The target is D,D-heptose 1,7-bisphosphate phosphatase from Alteromonadaceae.

Target sequence: MKAKAFFLDRDGVINIDHGYISSPDSFDFVPGVFDACRTIRKNGYEIIVVTNQSGIARGYYDETAFMSLTTWMLGEFEKERVNIKAVKYCPHHSKHGEGKYLLDCSCRKPEPGMLLEAAEQFDISLSESVMVGDKLSDIEAGRRAGISHLYKIGKDEENKENDYVTRDNLHDVVIHFFSHSDK

Starting minibinder: GKFAAALQAFLEMTKRGFTAENAAENAITLAVYPRSKDPNGIRELLVEFQEEVKDALKNNKGYSDQQKADVKELIKQLQKAIDEVEEQIKKAQ

A model of the two together, with the target as the first chain:
Amino acid sequence: MKAKAFFLDRDGVINIDHGYISSPDSFDFVPGVFDACRTIRKNGYEIIVVTNQSGIARGYYDETAFMSLTTWMLGEFEKERVNIKAVKYCPHHSKHGEGKYLLDCSCRKPEPGMLLEAAEQFDISLSESVMVGDKLSDIEAGRRAGISHLYKIGKDEENKENDYVTRDNLHDVVIHFFSHSDK
Amino acid sequence: GKFAAALQAFLEMTKRGFTAENAAENAITLAVYPRSKDPNGIRELLVEFQEEVKDALKNNKGYSDQQKADVKELIKQLQKAIDEVEEQIKKAQ
């Protein structure tokens, strides 16, 4: 039986998006995120973080700094009894990259590469999985990956595909999804 | 070395209460998959990571007995990842 997952953007979903966050001092968890994630796990879903990190491409911080911040973040989830299965990140940018990070890659959202890679790596059913992000590029990445349940956090925007649900935060997403899931 | 940050992240996760298996999966995912998107490249990075970890263990870098046990588990998880990607390469031929 394949695993099911919530694929979560980091900035705007897990933490307040202050822009190019590279240290714990500027990382503010969104209220309710730990309760939401506990509910996700209680319902048998893995949690996989998928994040564009163009600050690495731009040279604002390096992969070591990102890895250190991520280790701290995962430790905070562990204190809250939330297991994060994995963190996928894209350090590239086609226009603002420096050196090896100047790359038109398949992993930077809206490309689905991180989602497809995680599904293969962890044997995940994308059609039974959920994508949550605060930007339309997150929705498009999930759509291209074949994720059936797409949630956008934030303001309503034009939804030409009529295929995602807008909620205020991850906690509201989780309430909505599990209230409407097949029982 | 090239994987010093990943090894440090692994050890920090185990200190924070992660199982060695879960810490290994996170460290491997963070260190390897952003650096290559093809199975042969992934395999090369996994082998390099495992060799660096073996060297760190051999050189007695002040690890506690628990840290030595955790690092041995990381080596096992790296071998598992290597075996899995080698099977993927074999199937694609």

None of these binders has been made or tested; all structures and binding effects are predictions.

The first candidate carries the binder replacement N26M, and there is reason to expect much weaker binding than with the starting design, our initial reference. Asn26, on helix 2, rests against the target's Leu74. Methionine is longer and lacks the amide's hydrogen-bonding groups. Either difference could matter, but the candidate has no reliable pose to inspect.

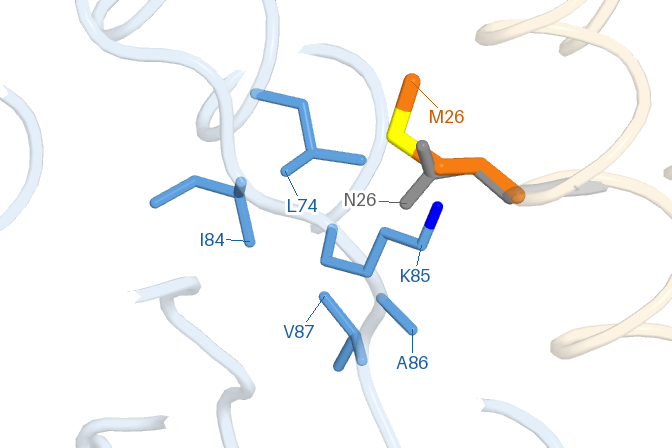
N26M laid onto the reference pose, with the old side chain gray, the new one orange, and target Leu74 and Ile84 to Val87 blue. Each close-up shows one of several predicted models, with close polar atoms joined by dashes; the text counts only contacts that most of the models share.

For N22I, the predicted direction of binding is sharply downward. The binder's Asn22, also on helix 2, only grazes target Asn83, yet with isoleucine the complex cannot be modelled with confidence. A branched hydrocarbon may be a poor neighbor for this polar loop residue.

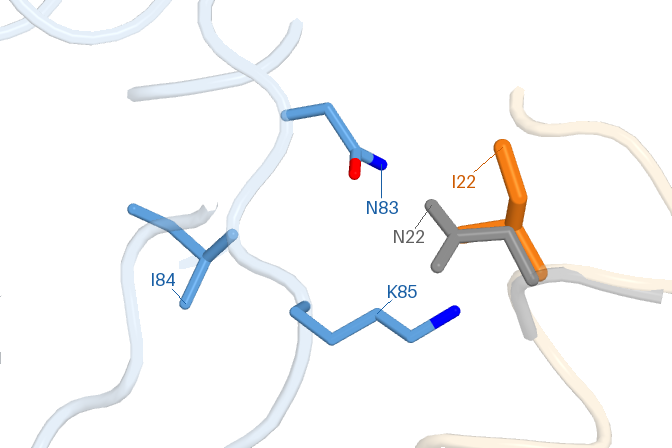
N22I laid onto the reference pose, beside target Asn83, Ile84 and Lys85.

Evaluating A6M suggests far poorer predicted binding. Ala6, on binder helix 1, lies just within reach of target Met67. Two methionines can pack well together, but no dependable pose emerges here, perhaps because the gap admits only a small side chain.

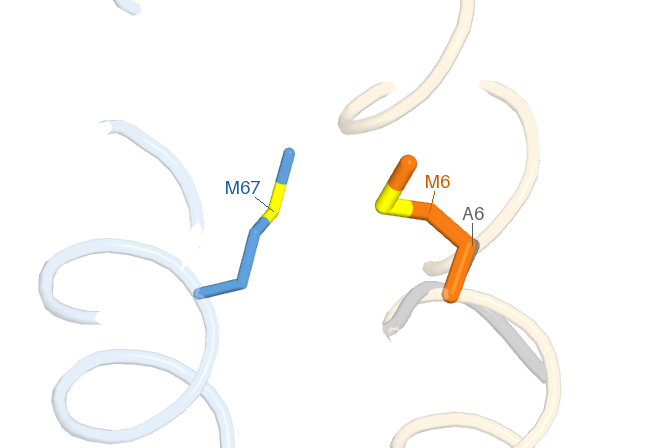
A6M with target Met67.

With A5W, M13Y, R35N and K37Y together, the binder is predicted to hold the target far more loosely. In the reference, Ala5 sits against target Thr64 and Lys37 against target Cys107, while Met13 brushes target Thr71 and Leu74, and Arg35 brushes target Glu63. The candidate's placement is uncertain. Three new aromatic side chains may crowd the interface, but no single replacement can be blamed.

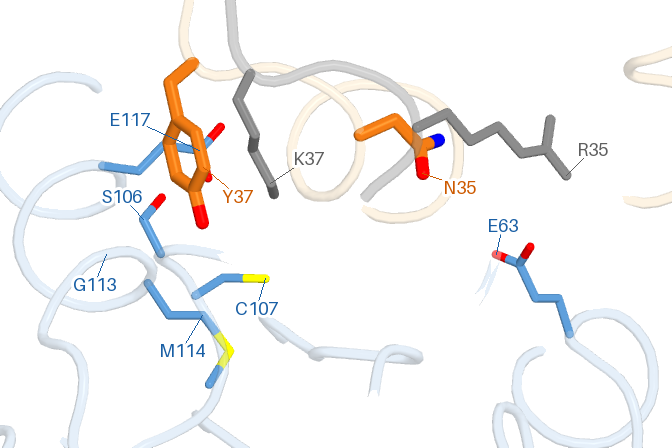
K37Y and R35N with target residues including Glu63, Ser106, Cys107 and Glu117.

Checked computationally, F18N looks like a major downgrade. Phe18 extends from a binder loop over Leu74, Gly75 and Glu78 of a target helix. Small, polar asparagine probably cannot cover that surface as the ring does, and no convincing complex is found.

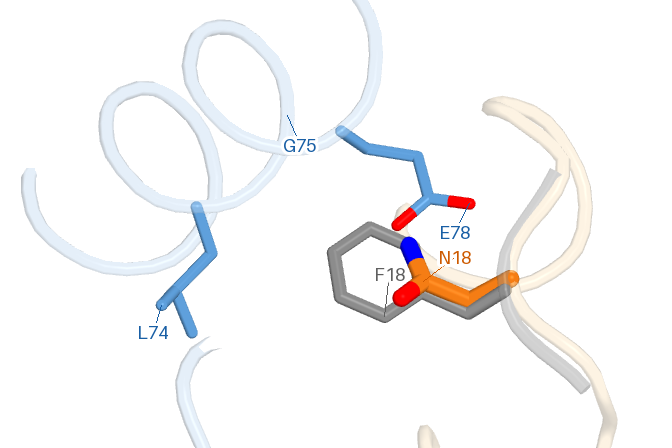
F18N laid onto the reference pose, against target Leu74, Gly75 and Glu78.

There is reason to expect that K91R makes binding much stronger. Lys91, on binder helix 4, has no lasting contact with the target, whereas arginine forms a salt bridge with target Glu120. Its longer reach and flat guanidinium group plausibly suit that carboxylate. Elsewhere, binder Ala9 gains packing against target Met67, and binder Thr29 against target Ala86. Binder Ala5 leaves target Thr64, and binder Leu30 loses its backbone hydrogen bond to target Tyr89. This candidate replaces the starting design as the reference.

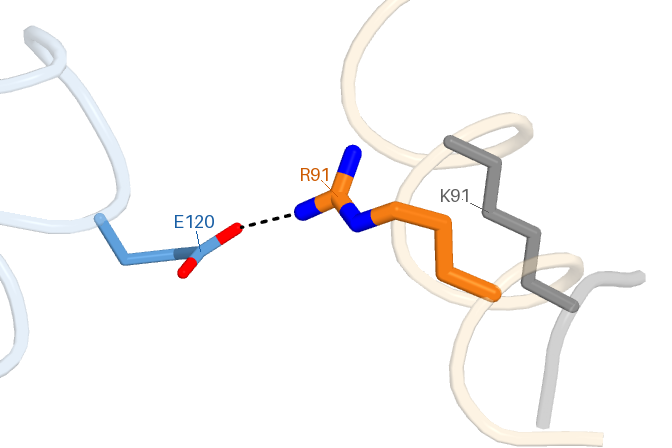
K91R with target Glu120.

For P34M, predicted binding moves steeply downward. Pro34, late in binder helix 2, lies against target Tyr89. Proline offers a compact, rigid surface to an aromatic ring and also constrains the backbone. Flexible methionine may give up both advantages, although the pose is too uncertain to tell.

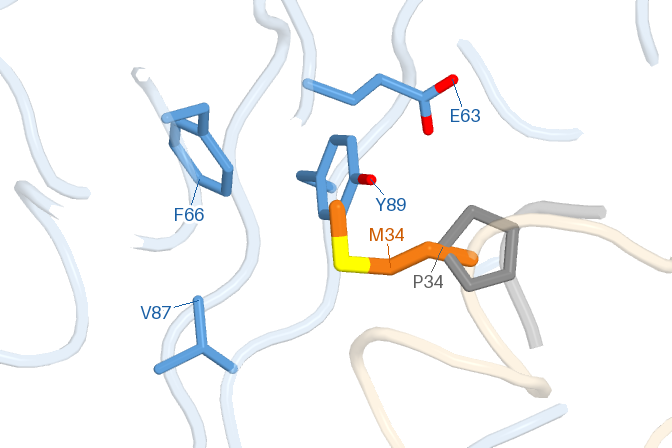
P34M laid onto the reference pose, near target Glu63, Phe66, Val87 and Tyr89.

Modelling E25D, T29I, K37R and I42M together suggests much poorer binding. In the reference, Glu25 forms a salt bridge with target Lys85, and Thr29 fits against target Ala86 and Lys88 while hydrogen-bonding to Gln121. Binder Lys37 meets target Cys105, and binder Ile42 skims target Glu117. Losing the threonine hydroxyl or shortening the acid could hurt, but four changes and no trustworthy pose leave the cause open.

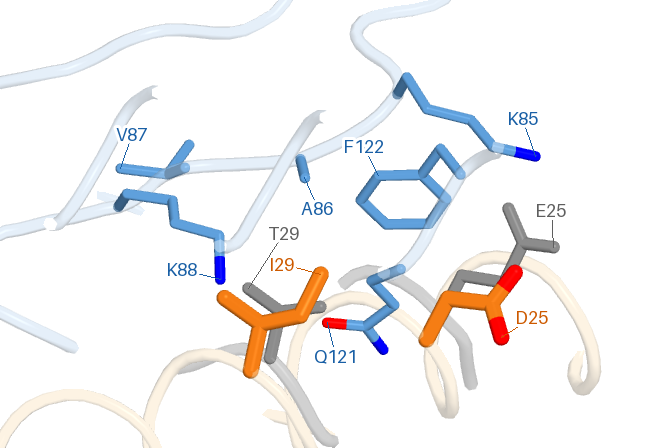
T29I and E25D with target Lys85 to Lys88, Gln121 and Phe122.

With A9K, N26V, T29S and S36R, the binder is expected to attach much more loosely, and it finds no well-defined position. The reference has Ala9 against target Met67 and Ser36 faintly touching target Glu117. Its Asn26 touches target Leu74 and hydrogen-bonds to the Ile84 backbone, a bond valine's side chain cannot make. The candidate also removes the methyl of binder Thr29 and puts long, charged side chains in place of two small ones. These effects cannot be separated.

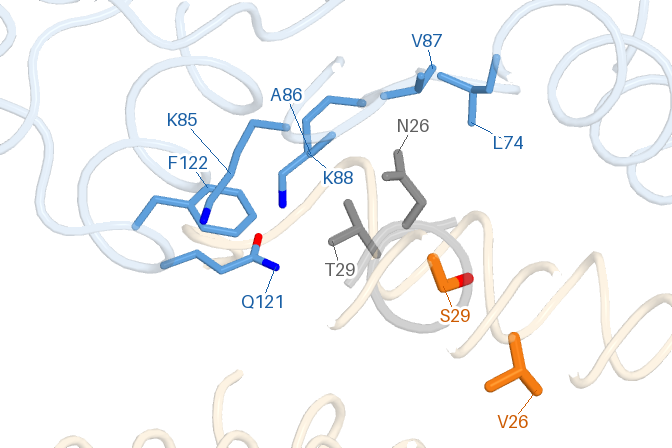
T29S and N26V laid onto the reference pose, near target Leu74, Lys85 to Lys88, and Gln121.

In silico, Q88H looks like a large step down. Gln88, on binder helix 4, leans against target Glu120, the partner of binder Arg91. A rigid imidazole may fit less well there than a flexible amide, though no credible pose is available to confirm it.

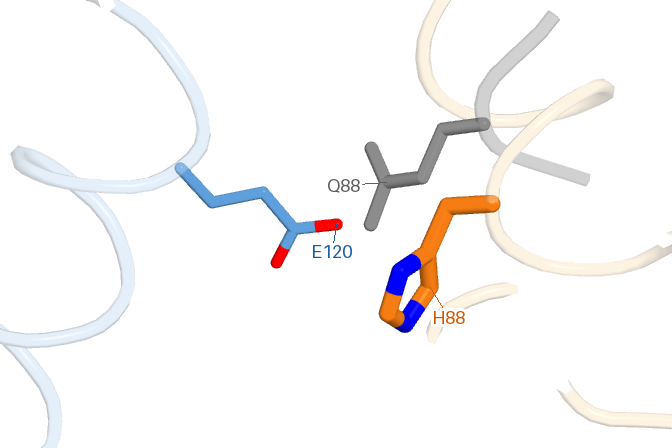
Q88H with target Glu120.

We can expect E84K to make binding stronger. Glu84, on binder helix 4, makes no consistent contact, while lysine settles against target Gln121. Removing a negative charge near target Glu120 may also help. This candidate, carrying both K91R and E84K, becomes the reference.

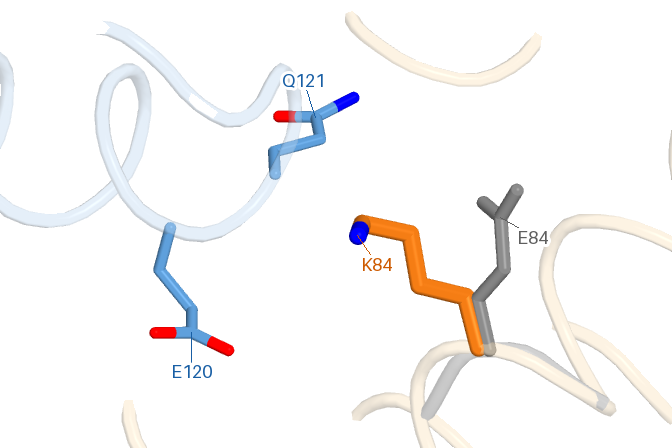
E84K with target Glu120 and Gln121.

For F18L, E25I, K37E and K84I together, the predicted direction of binding is upward. Leu18 keeps the contacts with target Leu74 and Glu78 but loses Gly75. Ile25 gives up the salt bridge to target Lys85 while still lying against that residue and Phe122. Ile84 only brushes target Glu120 and Gln121.

In the binder loop, Lys37 rests on target Cys105 and Cys107, whereas its replacement Glu37 rests on Cys105 and Ser106 and hydrogen-bonds to Ser106 and to the backbone of Ser106 and Cys107. A carboxylate can accept such bonds, which lysine's side chain cannot. Binder Met13 also gains packing against target Thr71 and Leu74, and binder Arg16 against Thr71. The gain belongs to the group, and all four replacements pass into the new reference.

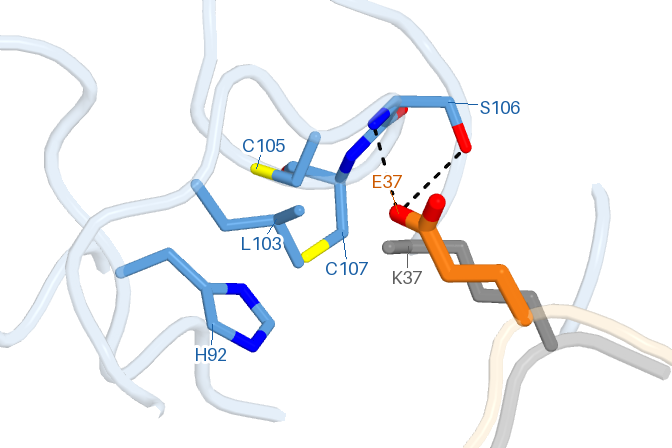
K37E with target His92, Leu103 and Cys105 to Cys107.

Modelling N26F suggests far poorer binding. Binder Asn26 now hydrogen-bonds to the backbone of target Ile84, Lys85 and Val87, besides touching Leu74. A phenyl ring cannot make these bonds, and it lies instead against target Phe66, Met67 and Tyr89 in a shifted pose. Binder Asn22 loses its hydrogen bond to target Asn83, and binder Ile25 and Thr29 part from target Lys85 and Ala86, respectively. The asparagine apparently helps hold helix 2 in register.

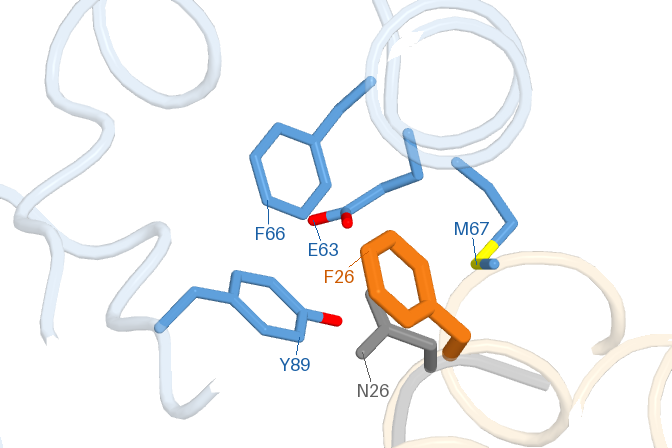
N26F, with the reference laid onto the new pose, near target Glu63, Phe66, Met67 and Tyr89.

With L18V, the binder is predicted to hold the target about as tightly as the reference does. The shorter valine keeps target Leu74 but loses Glu78. Binder Asn22 gains a hydrogen bond to the target's Ile84 backbone and binder Asn26 meets target Ala86, while binder Glu37 loses its bond to target Cys107. Hydrophobic contact with Leu74 may be the main requirement here. The reference keeps Leu18.

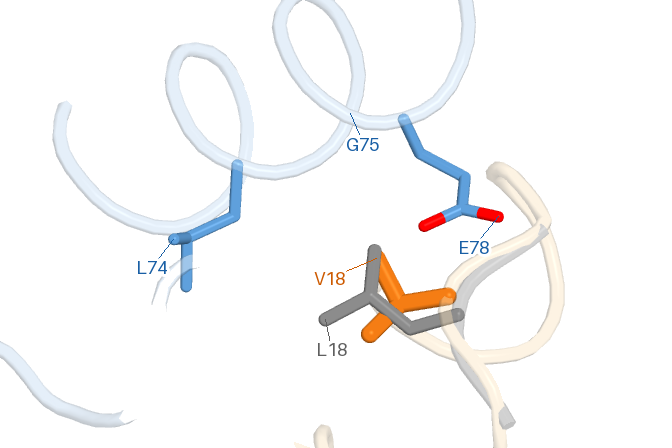
L18V with target Leu74, Gly75 and Glu78.

Checked computationally, E37D looks like a wash. Aspartate is one methylene shorter and scarcely reaches target Ser106, losing glutamate's hydrogen bonds to that loop. These bonds therefore seem to add little, perhaps because water can satisfy the same groups. The reference is unchanged.

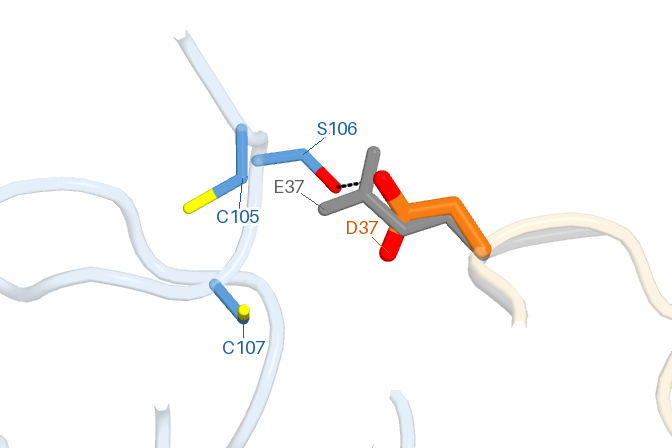
E37D with target Cys105, Ser106 and Cys107.

Modelling E37L suggests essentially unchanged binding. Leucine trades the contacts with target Cys105, Ser106 and Cys107 for hydrophobic packing against target Leu103. Together with the aspartate result, this implies a tolerant position. Glu37 stays in the reference.

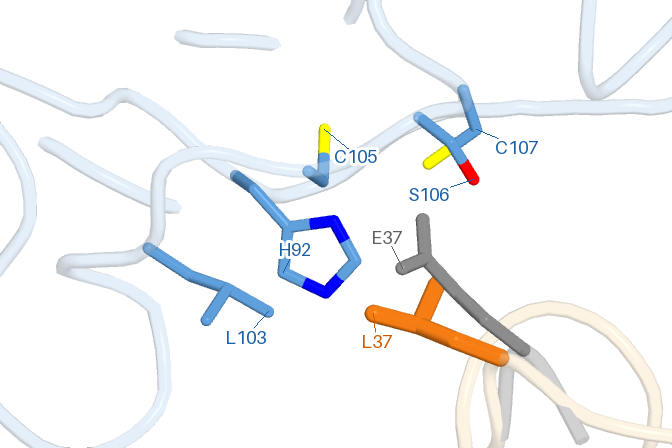
E37L with target His92, Leu103 and Cys105 to Cys107.

The best design overall carries F18L, E25I, K37E, E84I and K91R relative to the start. It is predicted to bind far better than the starting design, with a confidently modelled interface.

Final sequence: GKFAAALQAFLEMTKRGLTAENAAINAITLAVYPRSEDPNGIRELLVEFQEEVKDALKNNKGYSDQQKADVKELIKQLQKAIDIVEEQIKRAQ

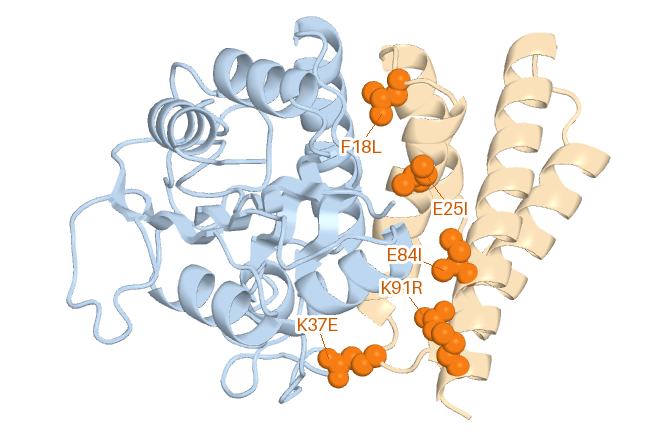
The final complex, with the target pale blue, the binder pale orange, and side chains that differ from the start as orange spheres.

The predictions favor a binder whose helix 2 follows the target from Asn83 to Tyr89. They favor asparagine at binder positions 22 and 26, for hydrogen bonds to target Asn83 and the backbone beyond it, and compact Pro34 against target Tyr89. Binder Thr29, Leu30 and Tyr33 extend this surface, though none is varied alone. On helix 4, the clearest preferences are Arg91 and Gln88, both facing target Glu120. Binder position 84 does better with lysine than glutamate, and accepts isoleucine in combination with other replacements.

Against the target helix bearing Met67 and Leu74, the predictions favor small alanine at binder position 6 and a hydrophobic side chain at 18. Position 37 accepts glutamate, aspartate or leucine about equally. The changes to avoid are hydrophobic replacements for the two asparagines, methionine at 6 or 34, histidine at 88, and a small polar residue such as asparagine at 18.